User: The target is the bacterial ATP-dependent Clp protease adapter protein ClpS.

Target sequence: MAHETPKTGGEVLEKPKPKSKRPEMFKVVLLNDDYTTMEFVVHVLQAVFNKPAPDAYRIMMQIHVKGRGICGVYTYEIAETKVSAVHAMAQDEGFPLRATIEEA

Starting nanobody, numbered sequentially: EVQLVESGGGLVQPGGSLTLSCAASGFTFSISRMAWYRQAPGKKRELVAGINIFDVAEYDDSVKGRFTISRDNAKNSVYLQMNSLRAEDTAVYYCARVLFRMGGELDPVWGQGTLVTVSS

Backbone model:
């Protein structure tokens, strides 16, 4: 810890930051359908969204009961990647499962 | 094409043991709930044992402690170890892929069955 990063001139010249009202984070949401299996939804929640089994079951039940469920909150680019992964996995199994992106 | 092929059935004396096997193909086995059902003459087909995608097993009370269900995802296979067999265990045993739909329906897909006869 004897070496420190050099100071920059930005400290002296820093202007007030503008207020941000634009969302920087986005929800990925799974939508219910009548054909996709519950086990596949749990699998997707674990494989794509890294949910532990209890959380995956809880979110799967939310989708079943409420018609939709929030799977996680990400930057837009990561959310798009996860939506694409869900759709690819669903297509491979022949399921109509859909994911969407919403502002957080 | 979904295929479930049971084997291992046969004639056994009371108190004996059998191992049933089910080879699965035509679907992604590791993300499917599997089960064994049985049907005795004149009776409805009933659940014997089920196993979920996390290897958690459930059993009908009549077989608990005597039967063990297991799965091997590498071999796409599910097994039923049956010990301490009784005459009332005589039935055709069916391997099943259990479909729990997000719309709420349960619709098992069946194999052809394998006959187990327990007779002295």
């Amino acid at each position: 810890m004897a070496h420190e990063t050099p100071k920059t001139g930005g400290e002296v010249l820093e202007k007030p930051k503008p207020k941000s009202k634009r969302p920087e984070m986005f929800k990925v949401v799974l939508l219910n359908d009548d054909y996709t299996t519950m086990e596949f939804v749990v699998h997707v929640l674990q494989a794509v969204f890294n949910k532990p089994a209890p959380d995956a079951y809880r979110i799967m039940m939310q989708i079943h009961v409420k018609g939709r469920g929030i799977c996680g909150v990400y930057t837009y680019e990561i959310a798009e990647t996860k939506v694409s992964a869900v759709h690819a996995m669903a297509q491979d199994e022949g399921f109509p499962l859909r994911a969407t992106i919403e502002e957080a | 094409e979904v295929q479930l092929v049971e084997s291992g059935g046969g004639l056994v004396q009371p108190g004996g043991s059998l191992t049933l096997s089910c080879a699965a193909s035509g679907f992604t086995f590791s993300i499917s709930r599997m089960a064994w059902y049985r049907q005795a003459p004149g009776k409805k087909r009933e659940l014997v044992a089920g196993i979920n995608i996390f290897d958690v097993a459930e059993y009908d009370d009549s077989v608990k402690g005597r039967f063990t269900i297991s799965r091997d995802n590498a071999k796409n296979s599910v097994y039923l170890q049956m010990n301490s067999l009784r005459a009332e265990d005589t039935a055709v045993y069916y391997c099943a892929r259990v479909l729990f739909r997000m719309g709420g329906e349960l619709d098992p897909v069946w194999g052809q069955g394998t006959l187990v006869t327990v007779s002295s």

Expert: All structures, and all verdicts on whether binding rises, falls or holds, are computed rather than measured.

User: Characterise the first trial, Arg33Tyr with Glu105Arg in the binder.

Expert: Greatly improved binding is predicted. Tyr33 in CDR1 lies against target Glu39, as the arginine does, while position 105 in CDR3 has no steady contact either way. Binder Gly103 gains a backbone hydrogen bond with target Asp33. Neither replacement can be credited alone, and both enter the template, meaning the best design so far.

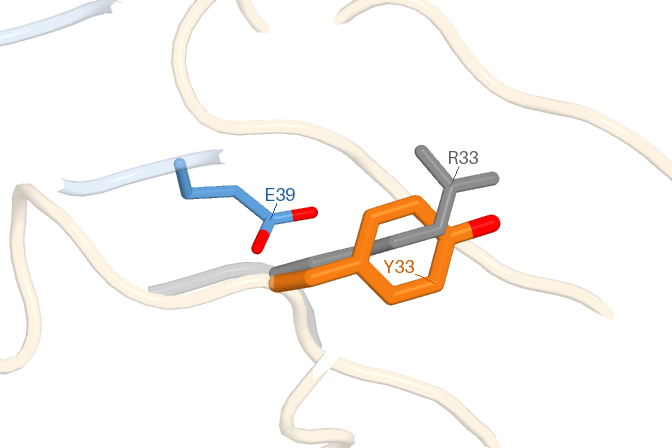
Arg33Tyr beside target Glu39, with the old side chain gray, the new one orange and target residues blue. Here and below, any dashes link polar atoms that lie close in one sampled model; the text goes by what most predictions agree on, which may be fewer bonds.

User: How does Ile31Val rank against the template?

Expert: Far below it, as modelled. Ile31 in CDR1 rests on target Phe40, His43 and Glu93, whereas valine, one carbon smaller, reaches only His43. This patch seems to need a longer side chain.

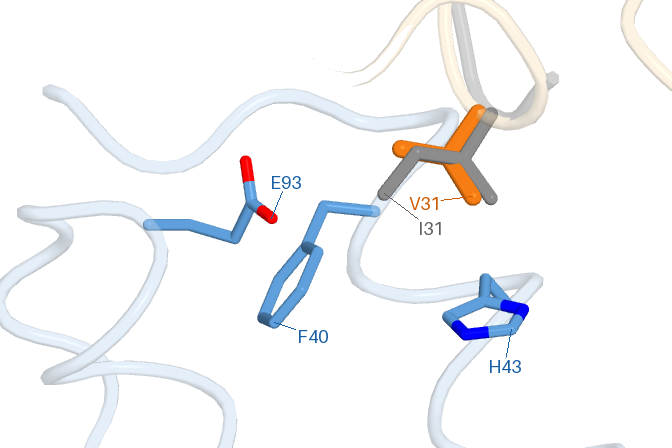
Ile31Val with target Phe40, His43 and Glu93.

User: Does Thr28Glu strengthen, weaken or preserve binding?

Expert: It weakens predicted binding sharply. The CDR1 threonine hydrogen-bonds to target Glu93. Glutamate gives up that bond and sets one negative charge beside another, which probably causes repulsion.

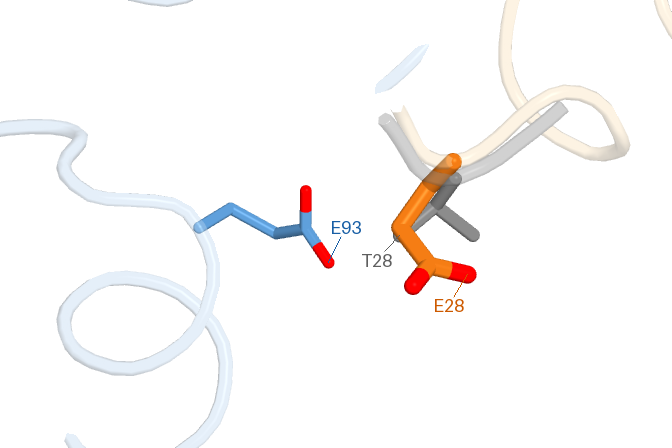
Thr28Glu beside target Glu93.

User: Is Arg101Phe a help, a hindrance or neither?

Expert: Neither, by the prediction, so Arg101 stays. This CDR3 arginine lies against target Tyr35 and hydrogen-bonds to its backbone. Phenylalanine loses the bond but keeps the packing and adds target Thr37. Elsewhere, binder Ile53 gains target His43, while binder Phe100 and Gly103 lose target Glu39 and Asp33, respectively. The gains may offset the losses.

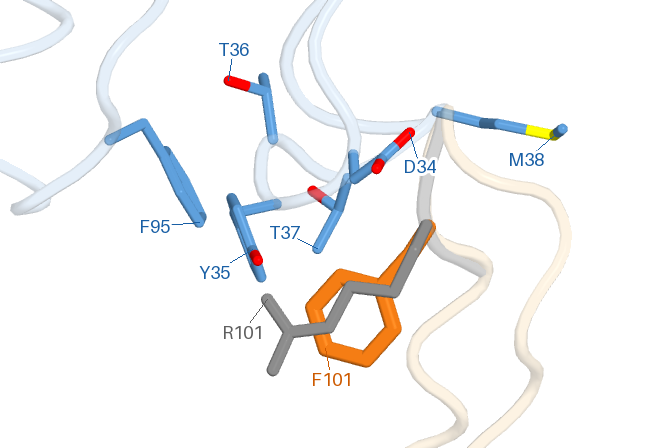
Arg101Phe with target Tyr35, Thr37 and nearby residues.

User: What's the binding outcome of Tyr33Glu?

Expert: A large predicted reduction. Tyrosine sits against target Glu39, so a glutamate here would plausibly be repelled. The variant cannot be placed reliably on the target, which leaves that explanation uncertain.

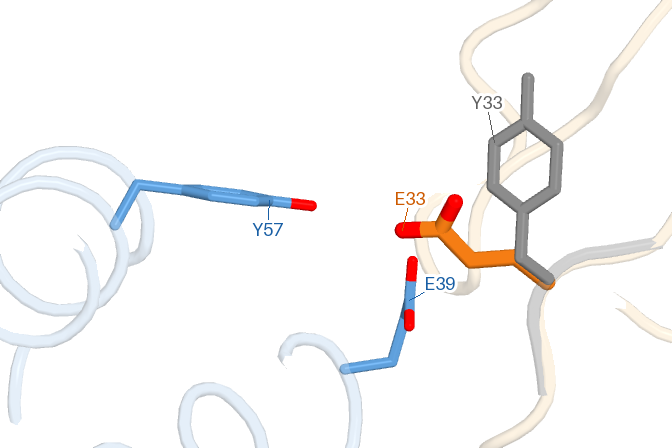
Tyr33Glu laid onto the earlier design's pose, with target Glu39 and Tyr57.

User: Is Ile53His predicted to improve on the template?

Expert: No, it is a big step backward. Both side chains meet target Glu39 from CDR2, but binder Ile31 loses its contact with target Glu93. The polar ring may fit less well and disturb the neighbouring loop.

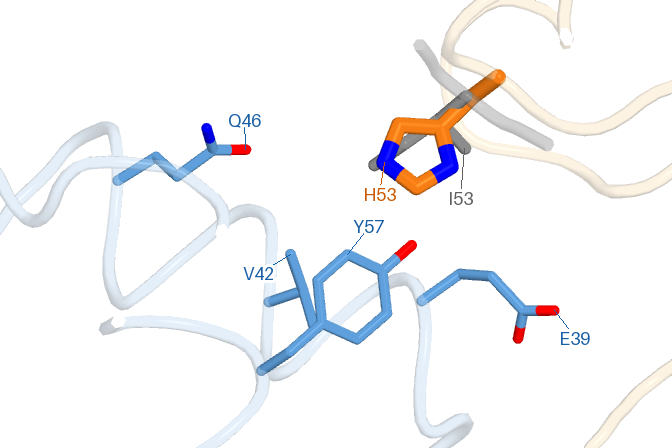
Ile53His with target Glu39, Val42, Gln46 and Tyr57.

User: Characterise the outcome of Gly104Tyr.

Expert: Severely impaired binding is predicted. Gly104 in CDR3 only grazes target His64, and the tyrosine variant has no dependable modelled arrangement. There may be no room for a ring, or the loop may need glycine's backbone freedom.

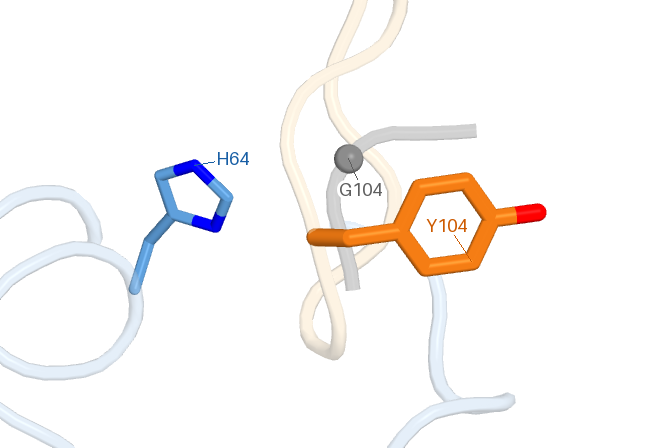
Gly104Tyr near target His64.

User: Where does Ile53Asn with Met102Leu rank?

Expert: Far below the template in predicted binding. Ile53 presses against target Glu39, whereas asparagine merely brushes Glu39, His43 and Tyr57. Met102 in CDR3 nestles among target Thr36, Met38, Val41, Met60, Ile63 and His64. Leucine loses the packing with Met38 and His64, and trades a hydrogen bond to target Asn32 for packing there. Both sites may be less well filled, but this trial cannot divide the blame.

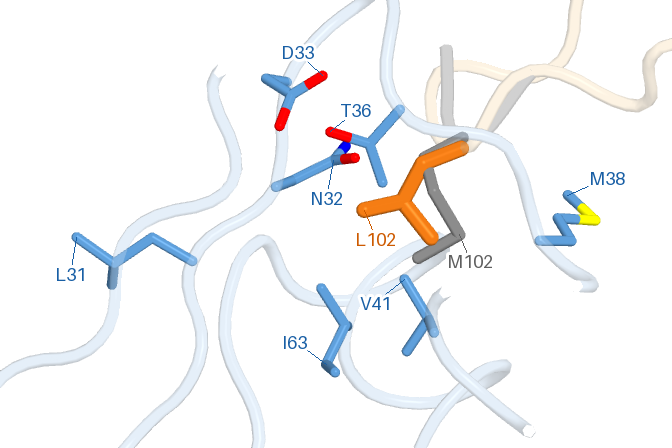
Met102Leu with target residues including Asn32, Thr36, Met38, Val41 and Ile63.

User: What is your best estimate for Leu99Ile?

Expert: It is expected to weaken binding greatly. Either CDR3 side chain touches target Thr37. However, binder Thr28 loses its bond to target Glu93, and binder Ile31 leaves target Phe40 and Glu93 for Glu39, while binder Arg101 picks up Thr37. Branching closer to the backbone may shift the binder enough to unseat CDR1.

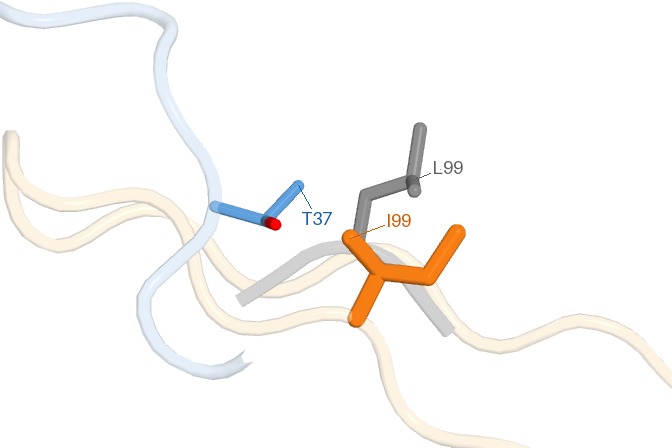
Leu99Ile beside target Thr37.

User: What is your verdict on Phe54Val?

Expert: A help, as computed, and Val54 joins the template. The CDR2 phenylalanine spans target Val42, Gln46, Ala53 and Tyr57, while valine touches only Ala53. Binder Ile53 now reaches target Val42 and His43, although binder Phe100 loses target Glu39. A smaller residue may let its neighbour settle closer to the target helix.

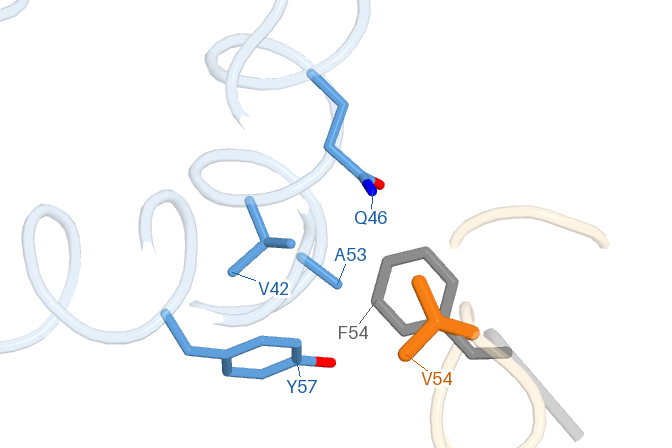
Phe54Val with target Val42, Gln46, Ala53 and Tyr57.

User: What's the outcome of Leu99Lys?

Expert: A steep reduction in modelled binding. Lysine still meets target Thr37, and binder Phe100 gains packing and a hydrogen bond with target Glu39. But binder Met102 and Gly103 lose their backbone bonds to target Asn32 and Asp33. The charged side chain may pull CDR3 out of register.

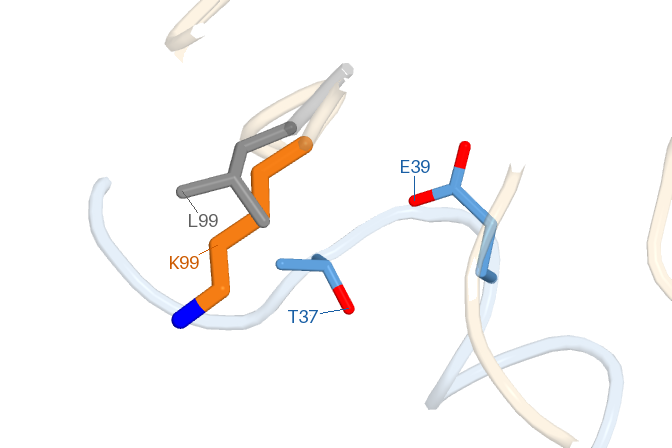
Leu99Lys with target Thr37 and Glu39.

User: Is Arg101Ile predicted to be an improvement?

Expert: No, a major step backward. Isoleucine touches target Thr37 but gives up both the bond and the packing with Tyr35. Next door, binder Met102 loses packing with target Thr36 and Val41, and its bond to Asn32 becomes simple contact. Since phenylalanine is tolerated at 101, reaching Tyr35 seems to matter more than charge.

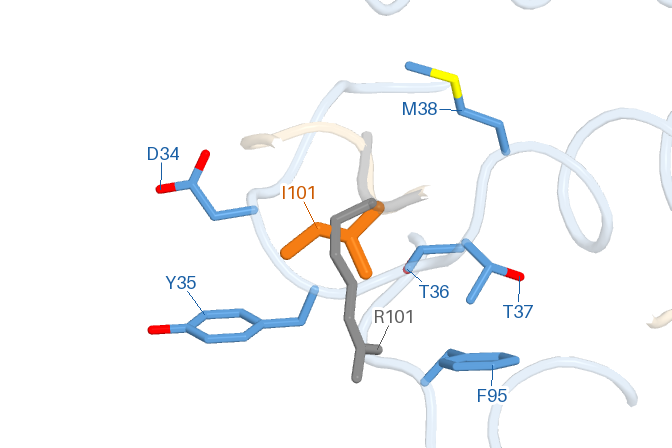
Arg101Ile with target Tyr35, Thr36, Thr37 and nearby residues.

User: Characterise the effect of Met102Asp.

Expert: Predicted binding is badly impaired, and no trustworthy placement emerges. Methionine occupies the largely hydrophobic pocket around target Met38, Val41, Met60 and Ile63. Aspartate is probably too short to fill it, and burying its charge would be costly.

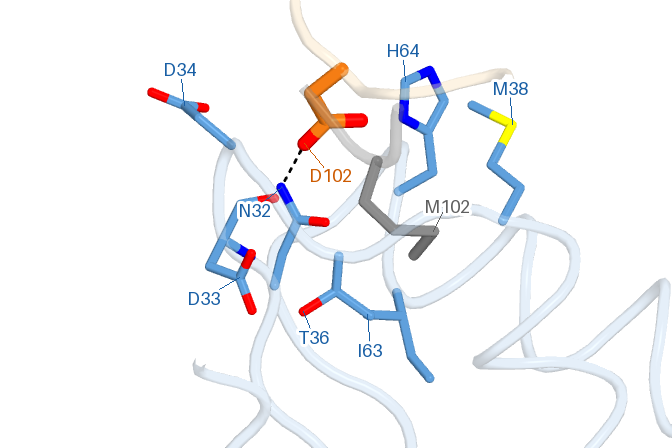
Met102Asp with target residues including Asp33, Thr36, Met38, Ile63 and His64.

User: How should Phe100Val be ranked?

Expert: About level with the template in the prediction, so Phe100 stays. Both residues touch target Met38 and bond to it backbone to backbone, which suggests the ring is dispensable. Binder Ile53 gains a backbone bond to target Glu39, while binder Met102 loses its bond to target Asn32.

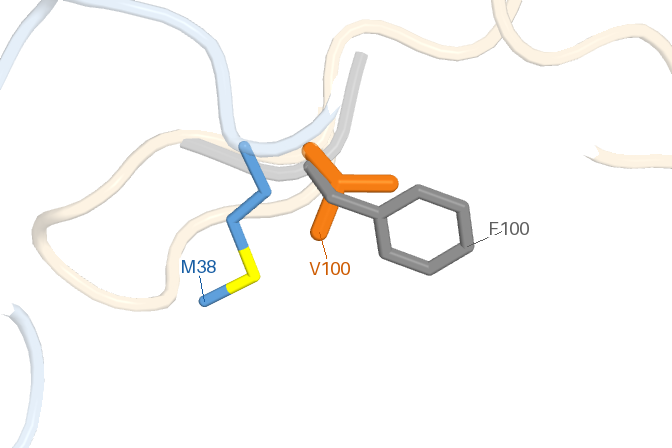
Phe100Val beside target Met38.

User: Does Tyr33Phe with Asn52Asp strengthen, weaken or preserve binding?

Expert: It weakens it greatly, by the computed estimate. Position 33 moves from target Glu39 to Met38 and Tyr57, and position 52 in CDR2 keeps its hydrogen bond to Tyr57 while adding packing. Binder Ser32 gains a hydrogen bond and Arg97 a salt bridge with target Glu39, but binder Thr28 and Ile31 lose target Glu93, and Ile31 also loses target Phe40. The binder appears to shift, and this trial isolates neither replacement.

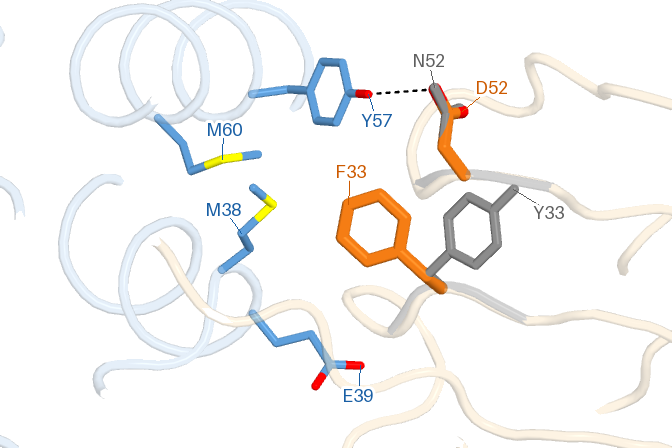
Tyr33Phe and Asn52Asp with target Met38, Glu39, Tyr57 and Met60, the old binder laid onto the new pose.

User: Is Asn52Asp alone a help, a hindrance or neither?

Expert: A serious hindrance, as modelled. The bond to target Tyr57 survives, so the contacts do not explain the drop, though a new negative charge near target Glu39 might. Because Asp52 is damaging by itself, the effect of Tyr33Phe remains unknown.

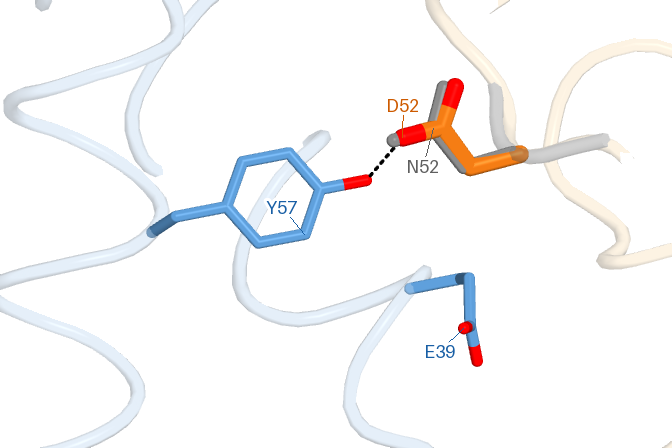
Asn52Asp with target Glu39 and Tyr57.

User: What's the binding outcome of Pro108Ile?

Expert: A predicted improvement, and the template takes Ile108. Neither residue touches the target steadily, so contacts offer no explanation. Removing proline's backbone constraint may let CDR3 adopt its bound shape more easily.

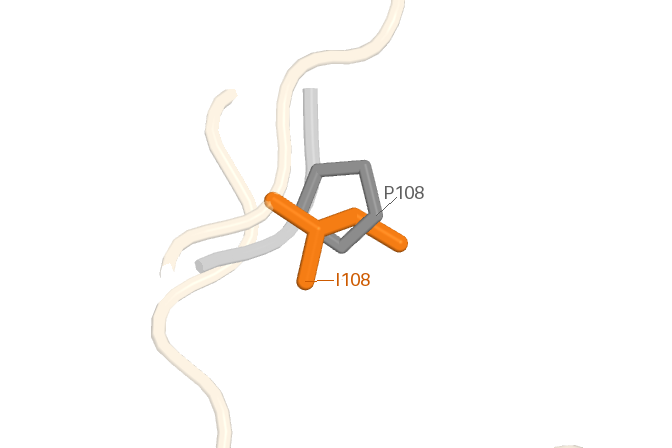
Pro108Ile, with no target residue close enough to be drawn.

User: Is Ile31Phe predicted to improve on the template?

Expert: No, it is roughly equal, so Ile31 stays. Phenylalanine covers target Phe40, His43 and Glu93 just as isoleucine does. Given valine's result, spanning this patch seems more important than the exact shape.

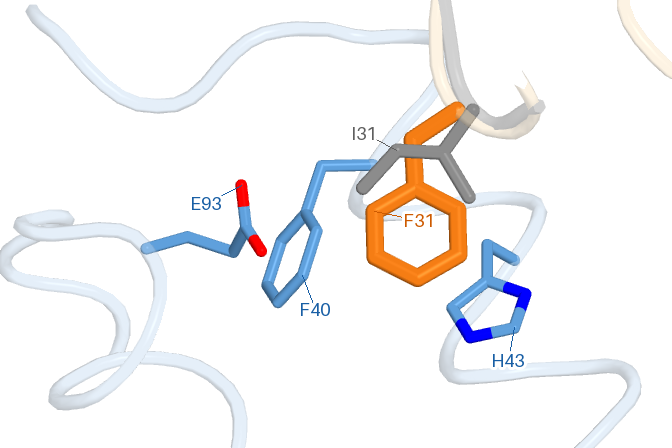
Ile31Phe with target Phe40, His43 and Glu93.

User: Which design is best overall?

Expert: The one carrying Arg33Tyr, Phe54Val, Glu105Arg and Pro108Ile. It is predicted to bind far better than the start, with a confidently modelled interface.

Final sequence: EVQLVESGGGLVQPGGSLTLSCAASGFTFSISYMAWYRQAPGKKRELVAGINIVDVAEYDDSVKGRFTISRDNAKNSVYLQMNSLRAEDTAVYYCARVLFRMGGRLDIVWGQGTLVTVSS

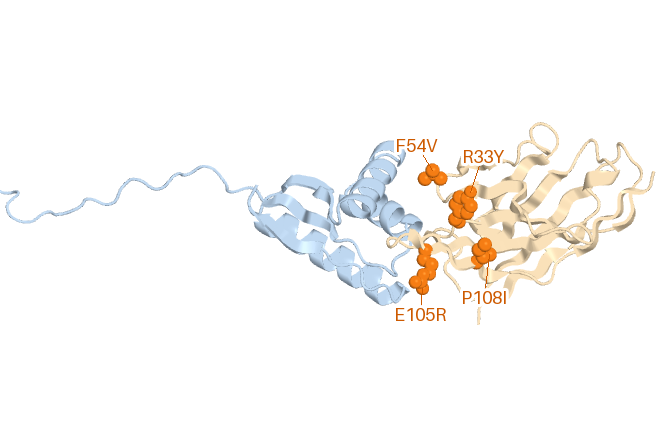
The whole final complex, with the target pale blue, the binder pale orange and side chains that differ from the start as orange spheres.

User: What does this target want from a binder?

Expert: The predictions favor a CDR3 whose backbone bonds to target Asp33, Thr36 and Met38 while binder Met102 fills the hydrophobic pocket. Around that anchor they prefer leucine at 99, glycine at 104, and a side chain at 101 that reaches target Tyr35, such as arginine or phenylalanine. Position 100 accepts phenylalanine or valine, and 108 does better with isoleucine than proline.

In CDR1 they favor threonine at 28, bonding to target Glu93, and a hydrophobic residue larger than valine at 31. Tyr33 is supported in combination with Arg105. In CDR2 they favor neutral Asn52 bonding to target Tyr57, isoleucine at 53 against the helix, and a compact valine at 54.

They argue against acidic residues at binder positions 28, 33, 52 and 102, isoleucine at 99 or 101, lysine at 99, histidine at 53 and a bulky ring at 104.